Designing a helical minibinder for ribosomal protein uL10

How does a small, soluble protein take hold of a long, oily surface with charges scattered along its edges? That is the problem posed by this site on large ribosomal subunit protein uL10 from Alphaproteobacteria, a mostly helical stretch where leucines and isoleucines lie among arginines, lysines and glutamates.

The target sequence is: MRREEKSDLISALQSSLKDANGVFVVENHGLTVKELEGLRNELRPLVSVFKVVKNRLMKLALKDTNFEPVSEMMKRPTAVAVATDGLAVTKVLAKFAEEHPNLTIIGGKMDADVLDKDGIVQLSKLPSLLEIRGTIARILVEPASRLARVSAEYGKKN

Our starting binder has 71 residues in two helices: SMDEQIARAQRELAEFEPIARRYLAEQDRVAASSRSEIDARLIGPSLARDLAETARPLIALIGEIERENRQ

Predicted starting complex, target first:
């Protein structure tokens, strides 16, 4: 890669990092082309970048950003996901890694939280804001629905 | 009597609904004001648990009504 191409790549990565709420690091240990394409398709709406970048170039892009601590995770050839929706990325990565042992989650950073593999897996299990709101809404409406049903049933008998 | 139990449940439901609506509004406020989505997702389950506990006596009364109606 020419010096100008390396500089352009670093600049593009830095631009993507400005709009990101998370950066995640994974290792690919023999995924098929089909498996990798499947992962790329699931990540596409959630990331601005998902590709293999030489660790030295990625470390330069991370320098002086909120995501600089991720540099310590980059010891082997790795792929980097620069996430616009970090929590959704944790869900995709955790599920994919469970189903495909050839993908290993190394770690990442989301907002202020530096995360190892276990931290990413735990975040992937958090309910969505929609699920939480739905649970509270169900507790609100269930008593009324049940009472209305039994009142109607009682009225039919009498 | 069944009529009296239903009337009691209706009164308790009327008292419960504004409480539950405040919990829903609090979840919406937390989601809007949190520094991160992680914080909002950590607080929300405790709100749901607190509301479920508040609902427990009303749910039990409704369950009693349901059981008696099956007889």

Nothing here is measured at the bench; the structures and outcomes are all computed. Each step edits the best design so far, which at first is the starting binder.

On binder helix 2, I38 touches target L87, M110 and L123, while R41 lies along target L87, L126 to L129 and I132, near the positive K91. Is I38V+R41Y likely to reinforce the interaction? No, it is likely left as is. V38 keeps target M110 and makes a backbone hydrogen bond with D111, and Y41 keeps L87, S128 and L129. Gains and losses may cancel, and neither edit is kept.

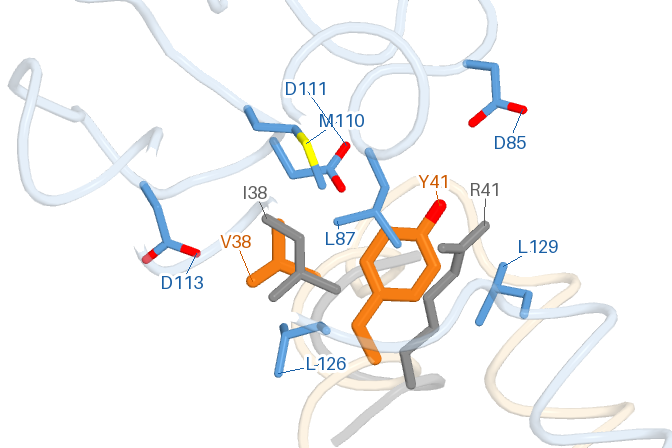
I38V+R41Y near target L87, M110, D111 and L129, with old side chains gray, new ones orange and target residues blue. Each close-up shows one of several predicted models, with close polar atoms joined by dashes; some don't hold up in repeat predictions, and the text doesn't count them.

Binder Y23, on helix 1, grazes target I136, and E37, on helix 2, rests against target L87 and L129. Is Y23F+E37D predicted to bind better, worse or the same? About the same. F23 remains marginal, and the shorter D37 only brushes L129. Elsewhere, binder N69 gains a hydrogen bond to target E153. Neither the tyrosine hydroxyl nor the glutamate's reach seems essential.

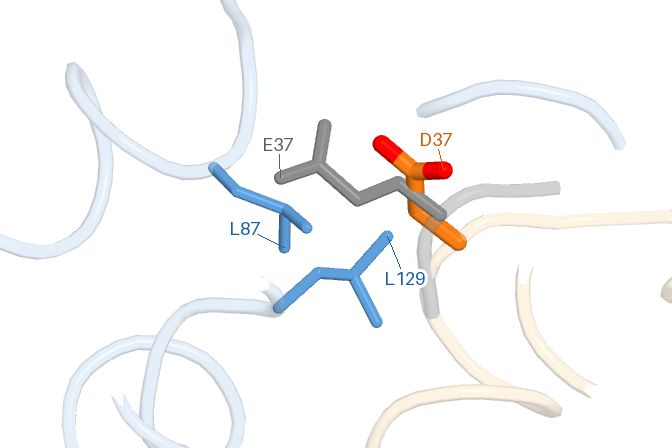
E37D beside target L87 and L129.

Binder E17 touches target L140, and N69, near the end of helix 2, meets target V150, Y154 and K157. Is any binding penalty predicted from E17V+N69D? None, and no bonus either. V17 still covers L140. D69 forms a salt bridge with K157, but leaves Y154 and sits near the target's negative E153, so attraction and repulsion may balance.

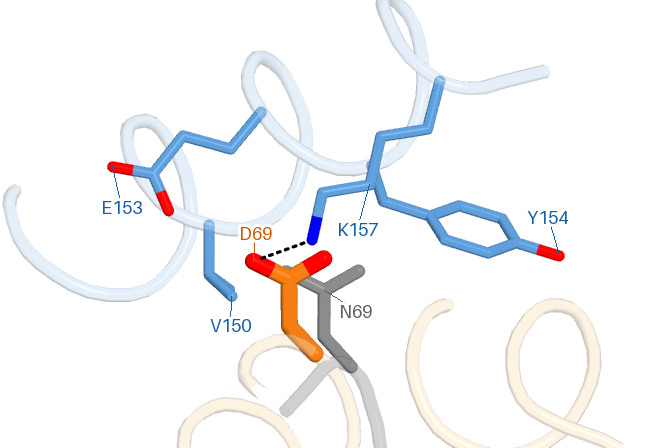
N69D among target V150, E153, Y154 and K157.

Both binder helices meet target P143, the first through L13, which also touches A144, and the second through I59. Should we expect L13I+I59R to strengthen the interaction? No, it probably stays as it is. I13 adds target L147, while binder I62 loses it. R59 trades P143 for a salt bridge to target E142, a gain perhaps offset by the nearby positive R146.

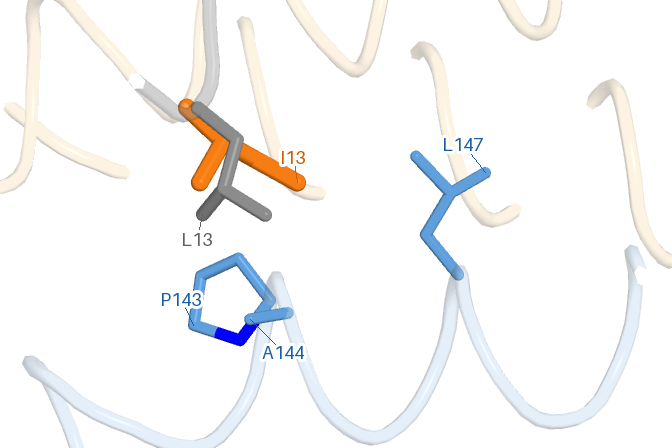
L13I with target P143, A144 and L147.

Now take binder R21, which leans on target L140, together with I59 on target P143. Is R21I+I59R better, worse or the same for predicted binding? The same. I21 keeps L140, which suggests that the arginine offers mainly its carbon chain there. R59 again finds both the opposite charge of target E142 and the like charge of R146.

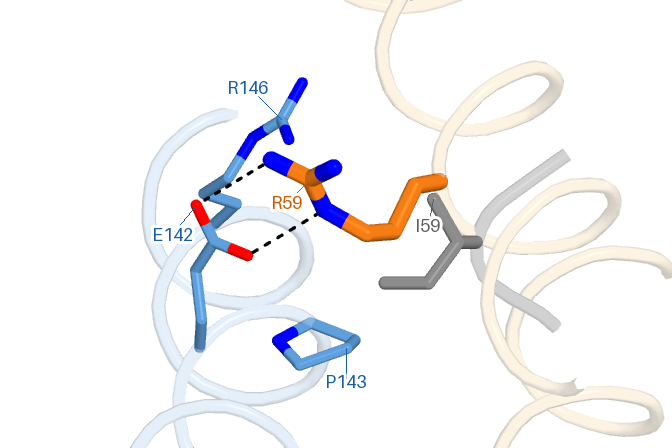
I59R with target E142, P143 and R146.

Return to binder L13, over target P143 and A144, and Y23, at the fringe of target I136. Does L13I+Y23T carry a predicted penalty? None, nor any benefit. T23 settles against I136 and I13 reaches target L147, but binder I62 again gives up L147, and binder D3 loses its hydrogen bond to target Y154. The contacts seem merely redistributed.

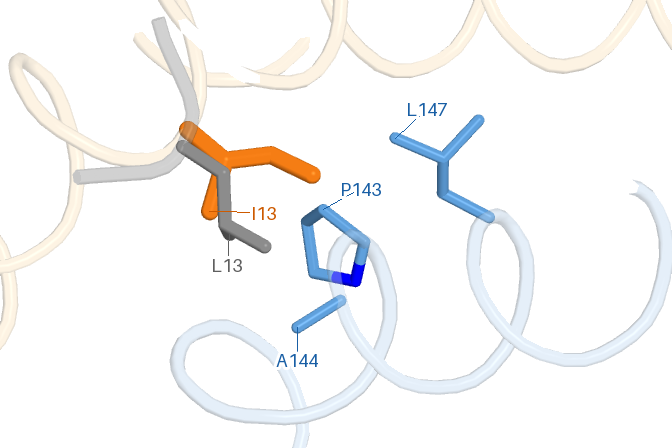
L13I against target P143, A144 and L147.

Suppose binder L13 loses the side chain that covers target P143 and A144, and R41, along the target's L126 to L129 stretch, becomes aromatic. Is L13G+R41Y likely to reinforce binding? No, it is likely unchanged. G13 has no lasting contact, and Y41 touches target L87, M110, S128 and L129. Binder F16 now reaches P143, which may make up for the missing leucine.

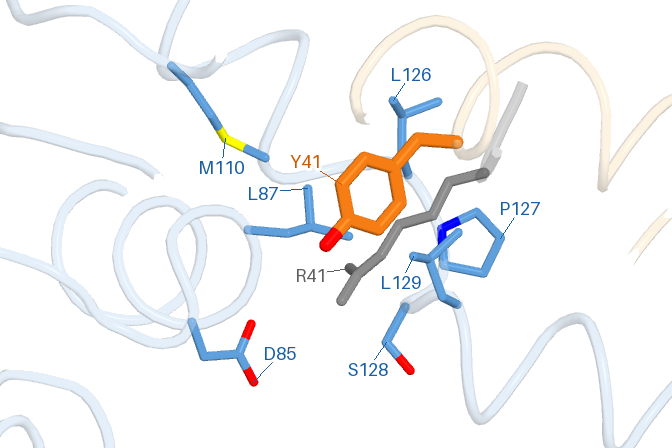
R41Y near target L87, M110, S128 and L129.

Binder E37 lies against target L87 and L129, while E66, late in helix 2, forms a salt bridge with target R146 and touches V150. Where does E37Y+E66D fall in predicted binding: better, worse or the same? About the same. Y37 meets target M110 and L129. D66 keeps V150, but loses the bridge and lies near the negative target E153. That bridge appears dispensable, at least in this pairing.

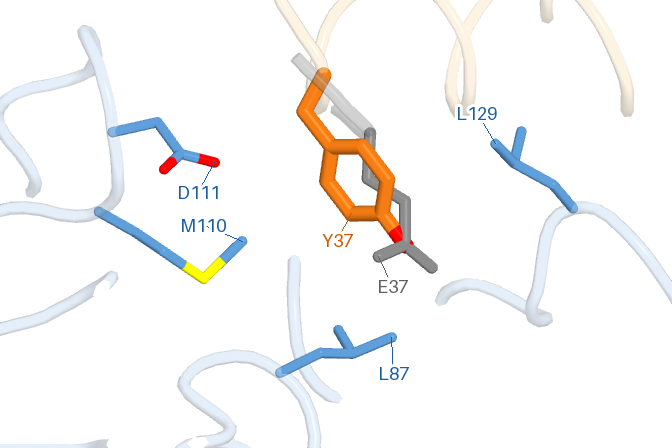
E37Y with target L87, M110, D111 and L129.

The small binder A9, on helix 1, faces target L147, and L58, on helix 2, touches target P143. Any predicted penalty from A9W+L58V? Yes, a large one. The binder can no longer be placed reliably, so there are no new contacts to read. Tryptophan may be too bulky for an alanine's space, and valine suits a helix less well than leucine, but we cannot separate the two effects.

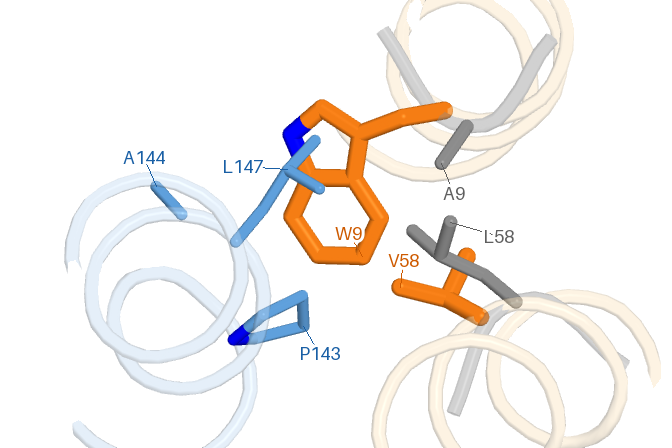
A9W+L58V overlaid on the earlier design's pose, with target P143, A144 and L147.

Midway along helix 2, binder L51 touches target I139; farther on, E66 meets target R146 and V150. Is L51W+E66W likely to reinforce the interaction? No, it is likely to undermine it severely. No trustworthy arrangement of the complex emerges. One or both large rings may keep the helices from lying close to the target.

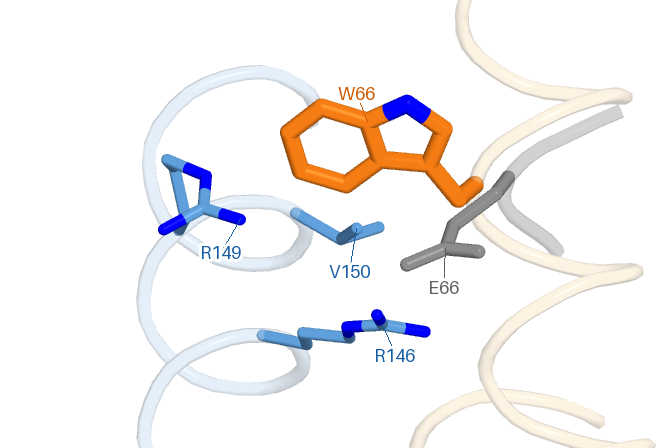
E66W near target R146, R149 and V150.

Consider again binder A9, against target L147, and L51, against target I139. Is A9R+L51A expected to bind better, worse or the same? Worse. Both new residues keep their partners, but binder F16 shifts from I139 to target P143, and binder E17 loses target L140. Thinner cover around I139 is a plausible cause, as is a long, charged side chain beside L147.

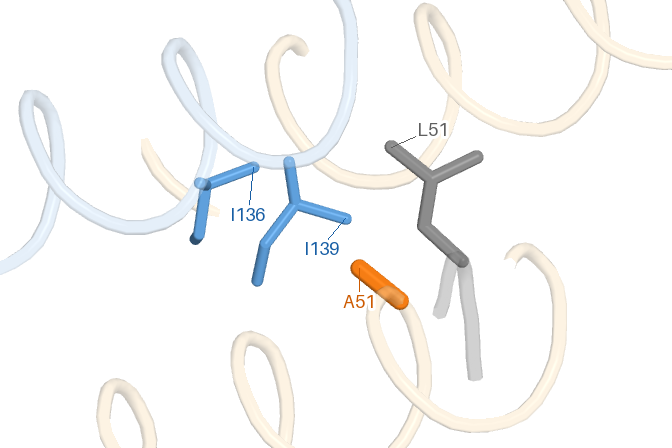
L51A beside target I136 and I139.

Binder A48, on helix 2, is just within reach of target T135, I136 and I139, and N69 meets target V150, Y154 and K157. Is there a modelled cost to A48Y+N69W? None, and no gain either. Y48 lies against target I132, T135 and I136, while W69 keeps its neighbors and adds a hydrogen bond to target E153. There seems to be room for rings here, though the contacts do not explain why they bring no advantage.

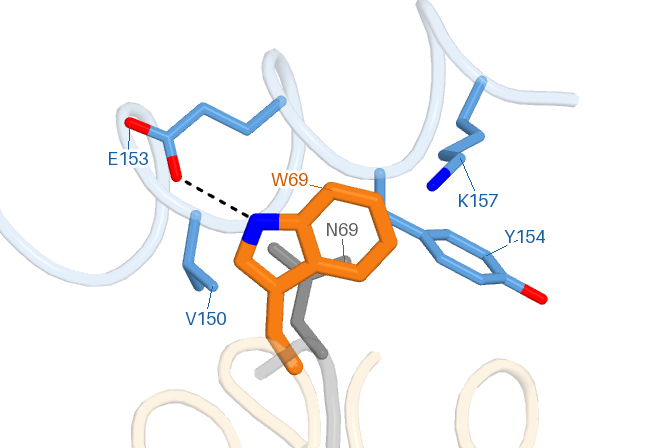
N69W among target V150, E153, Y154 and K157.

Binder L13 covers target P143 and A144, and A40, early in helix 2, skims target L129 and I132. Is L13K+A40L likely to tighten the interaction? No, it is predicted to weaken it greatly, and the binder sits differently. K13 hydrogen bonds to the target backbone at L140 and E142, and L40 touches L129. Since isoleucine and glycine are tolerated at position 13, a charge in this oily patch is a reasonable suspect, although A40L may contribute.

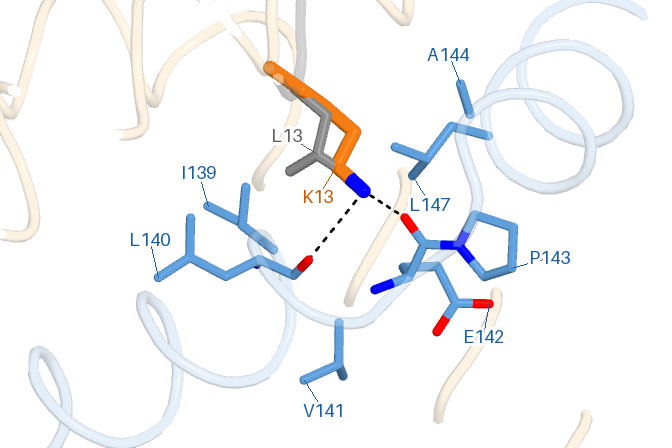
L13K with target L140, E142, A144 and L147, the old binder overlaid on the variant's pose.

Binder A31, late in helix 1, touches target L129, and G63, in helix 2, hardly reaches target R146. Is A31I+G63Y predicted to be better, worse or the same? The same. I31 adds target R133, but Y63 remains peripheral, so the extra bulk probably buries little. The starting binder is still the best design so far.

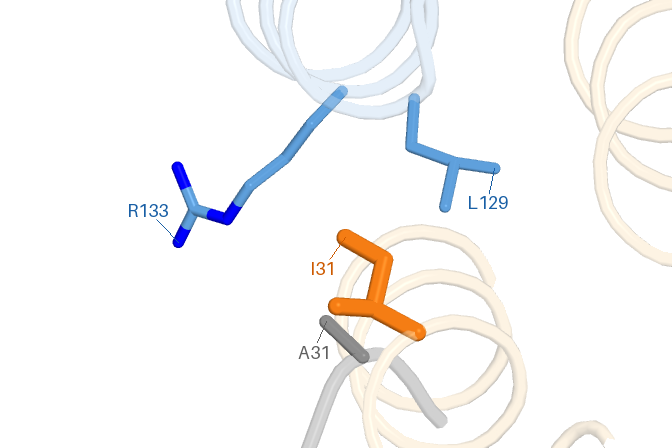
A31I beside target L129 and R133.

Binder A40 skims target L129 and I132, and its neighbor R41 spreads over target L87, L126 to L129 and I132, close to K91. Any predicted penalty from A40K+R41L? None; it is a bonus, and both edits are carried forward. K40 rests on L129, and L41 touches L87, S128 and L129 without a like charge near K91. Tyrosine also removes that charge, yet its variants gain nothing, so the benefit may lie in leucine's fit among target leucines, in the lysine's longer reach, or in both.

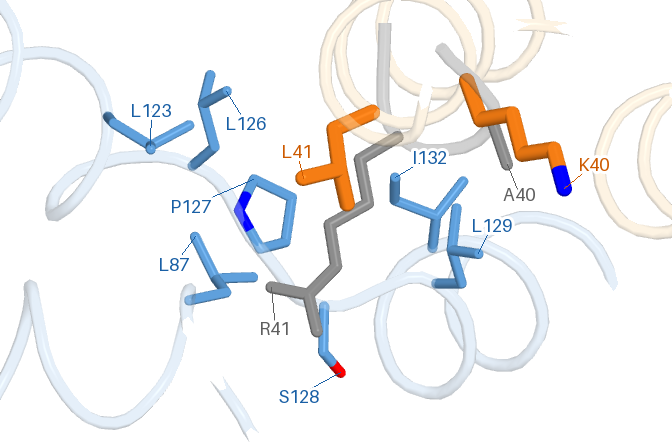
A40K+R41L near target L87, S128, L129 and I132.

In this new background, binder I38 touches target M110, D113 and L123, and L51 still meets target I139. Is I38F+L51N likely to reinforce the interaction? No, it likely undermines it, and the pair is dropped. F38 loses M110. N51 stays by I139 and hydrogen bonds to the backbone of target I136, which may not repay the cost of burying a polar amide. Either edit could be responsible.

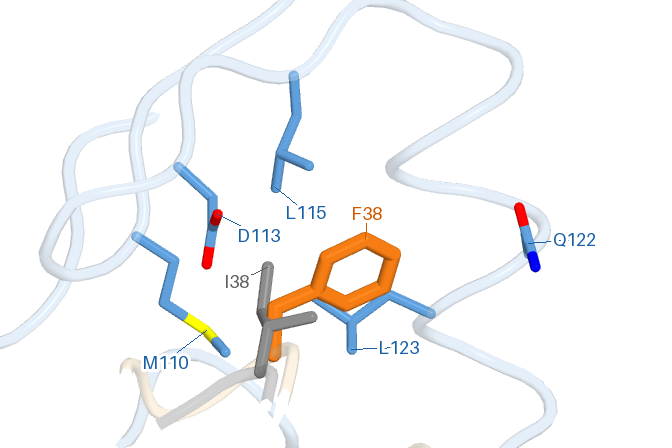
I38F with target M110, D113 and L123.

Binder Y23 grazes target I136, while S34, in the loop between the binder's helices, has no regular partner. Is Y23T+S34K predicted to bind better, worse or the same? Far worse, with no dependable placement on the target. Y23T is tolerated alongside L13I, so suspicion falls on S34K, which might disturb the turn. But the background has changed too, and the contacts cannot settle the matter.

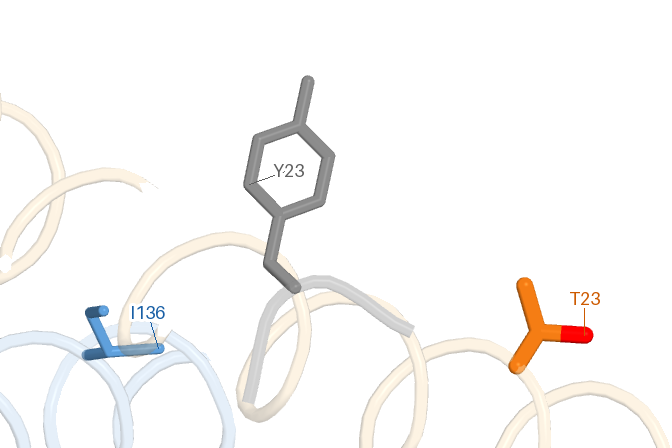
Y23T overlaid on the earlier design's pose, beside target I136.

Binder R21 leans on target L140, and P45, within helix 2, touches target I132. Do we expect a binding penalty from R21I+P45L? None; the prediction improves, and this becomes the best design so far. I21 keeps L140, while L45 spans target P127 and I132. Nearby, binder L41 takes over target L126 from L42, and binder A48 closes on target I136. Leucine offers more oily surface than proline and restores a backbone NH to the helix. R21I brings no gain alongside I59R, so P45L is the likelier contributor, though it is never tested alone.

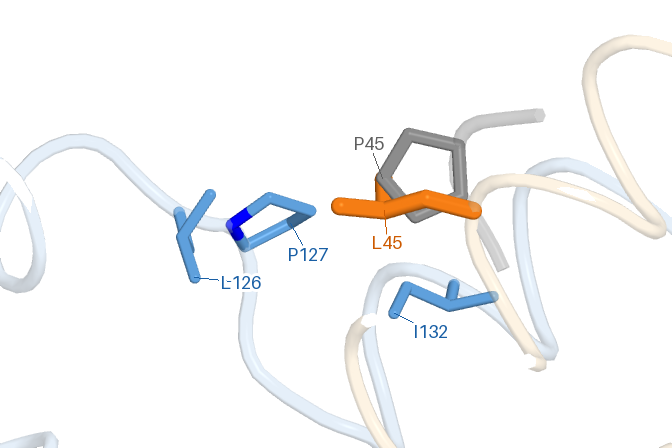
P45L with target L126, P127 and I132.

On helix 2, binder L58 touches target P143 and I65 touches target V150. Is L58T+I65L likely to reinforce the interaction? No, it is likely left as is, and neither edit is kept. L65 holds V150, while T58 and its neighbor I59 both lose P143. Binder L13 and I62 may cover that proline well enough.

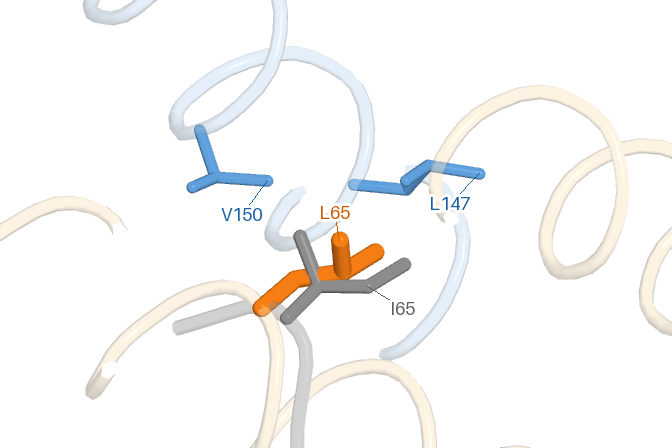
I65L beside target L147 and V150.

The best design overall carries R21I+A40K+R41L+P45L. Its interface is confidently modelled, and it is predicted to bind better than the start.

Its sequence is: SMDEQIARAQRELAEFEPIAIRYLAEQDRVAASSRSEIDKLLIGLSLARDLAETARPLIALIGEIERENRQ

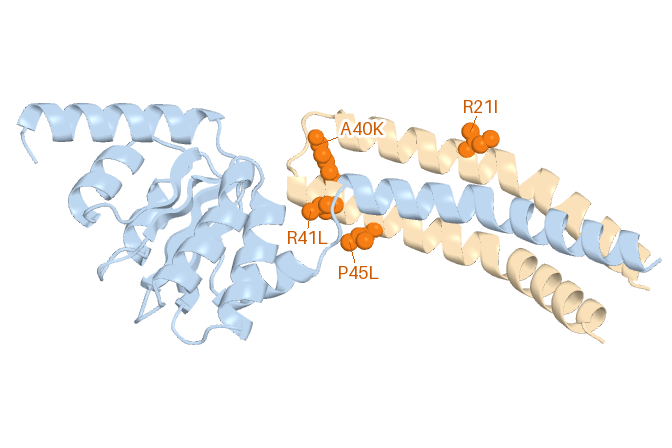
The final complex, with the target pale blue, the binder pale orange and the side chains of R21I+A40K+R41L+P45L as orange spheres.

So what does this target want? The predictions favor a long, mostly aliphatic face built from both binder helices. Binder L24 and A48 cover target I136, F16 and L51 cover target I139, and A20 and I21 cover target L140. Farther along, binder L13 and I62 meet target P143, A9 meets target L147, I65 meets target V150, and M2 and I6 meet target Y154. Binder D28 and E66 pair with target R133 and R146, though the latter bridge seems optional.

Both gains involve the early part of helix 2, where it faces target L87 and the stretch from L126 to I132. There the predictions favor leucines at binder positions 41 and 45, accompanied by lysine at 40 and, on helix 1, isoleucine at 21. Extra rings at binder 48, 63 and 69 bring no predicted benefit, nor do new salt bridges that sit beside a like charge.

Because the edits come in pairs, the cautions are inferences. The predictions favor keeping binder position 9 small, position 13 uncharged, serine in the loop at 34, and leucine at 51, where larger, smaller and polar replacements all appear in poorer designs. They argue against forcing bulk or charge into the oily middle of the interface.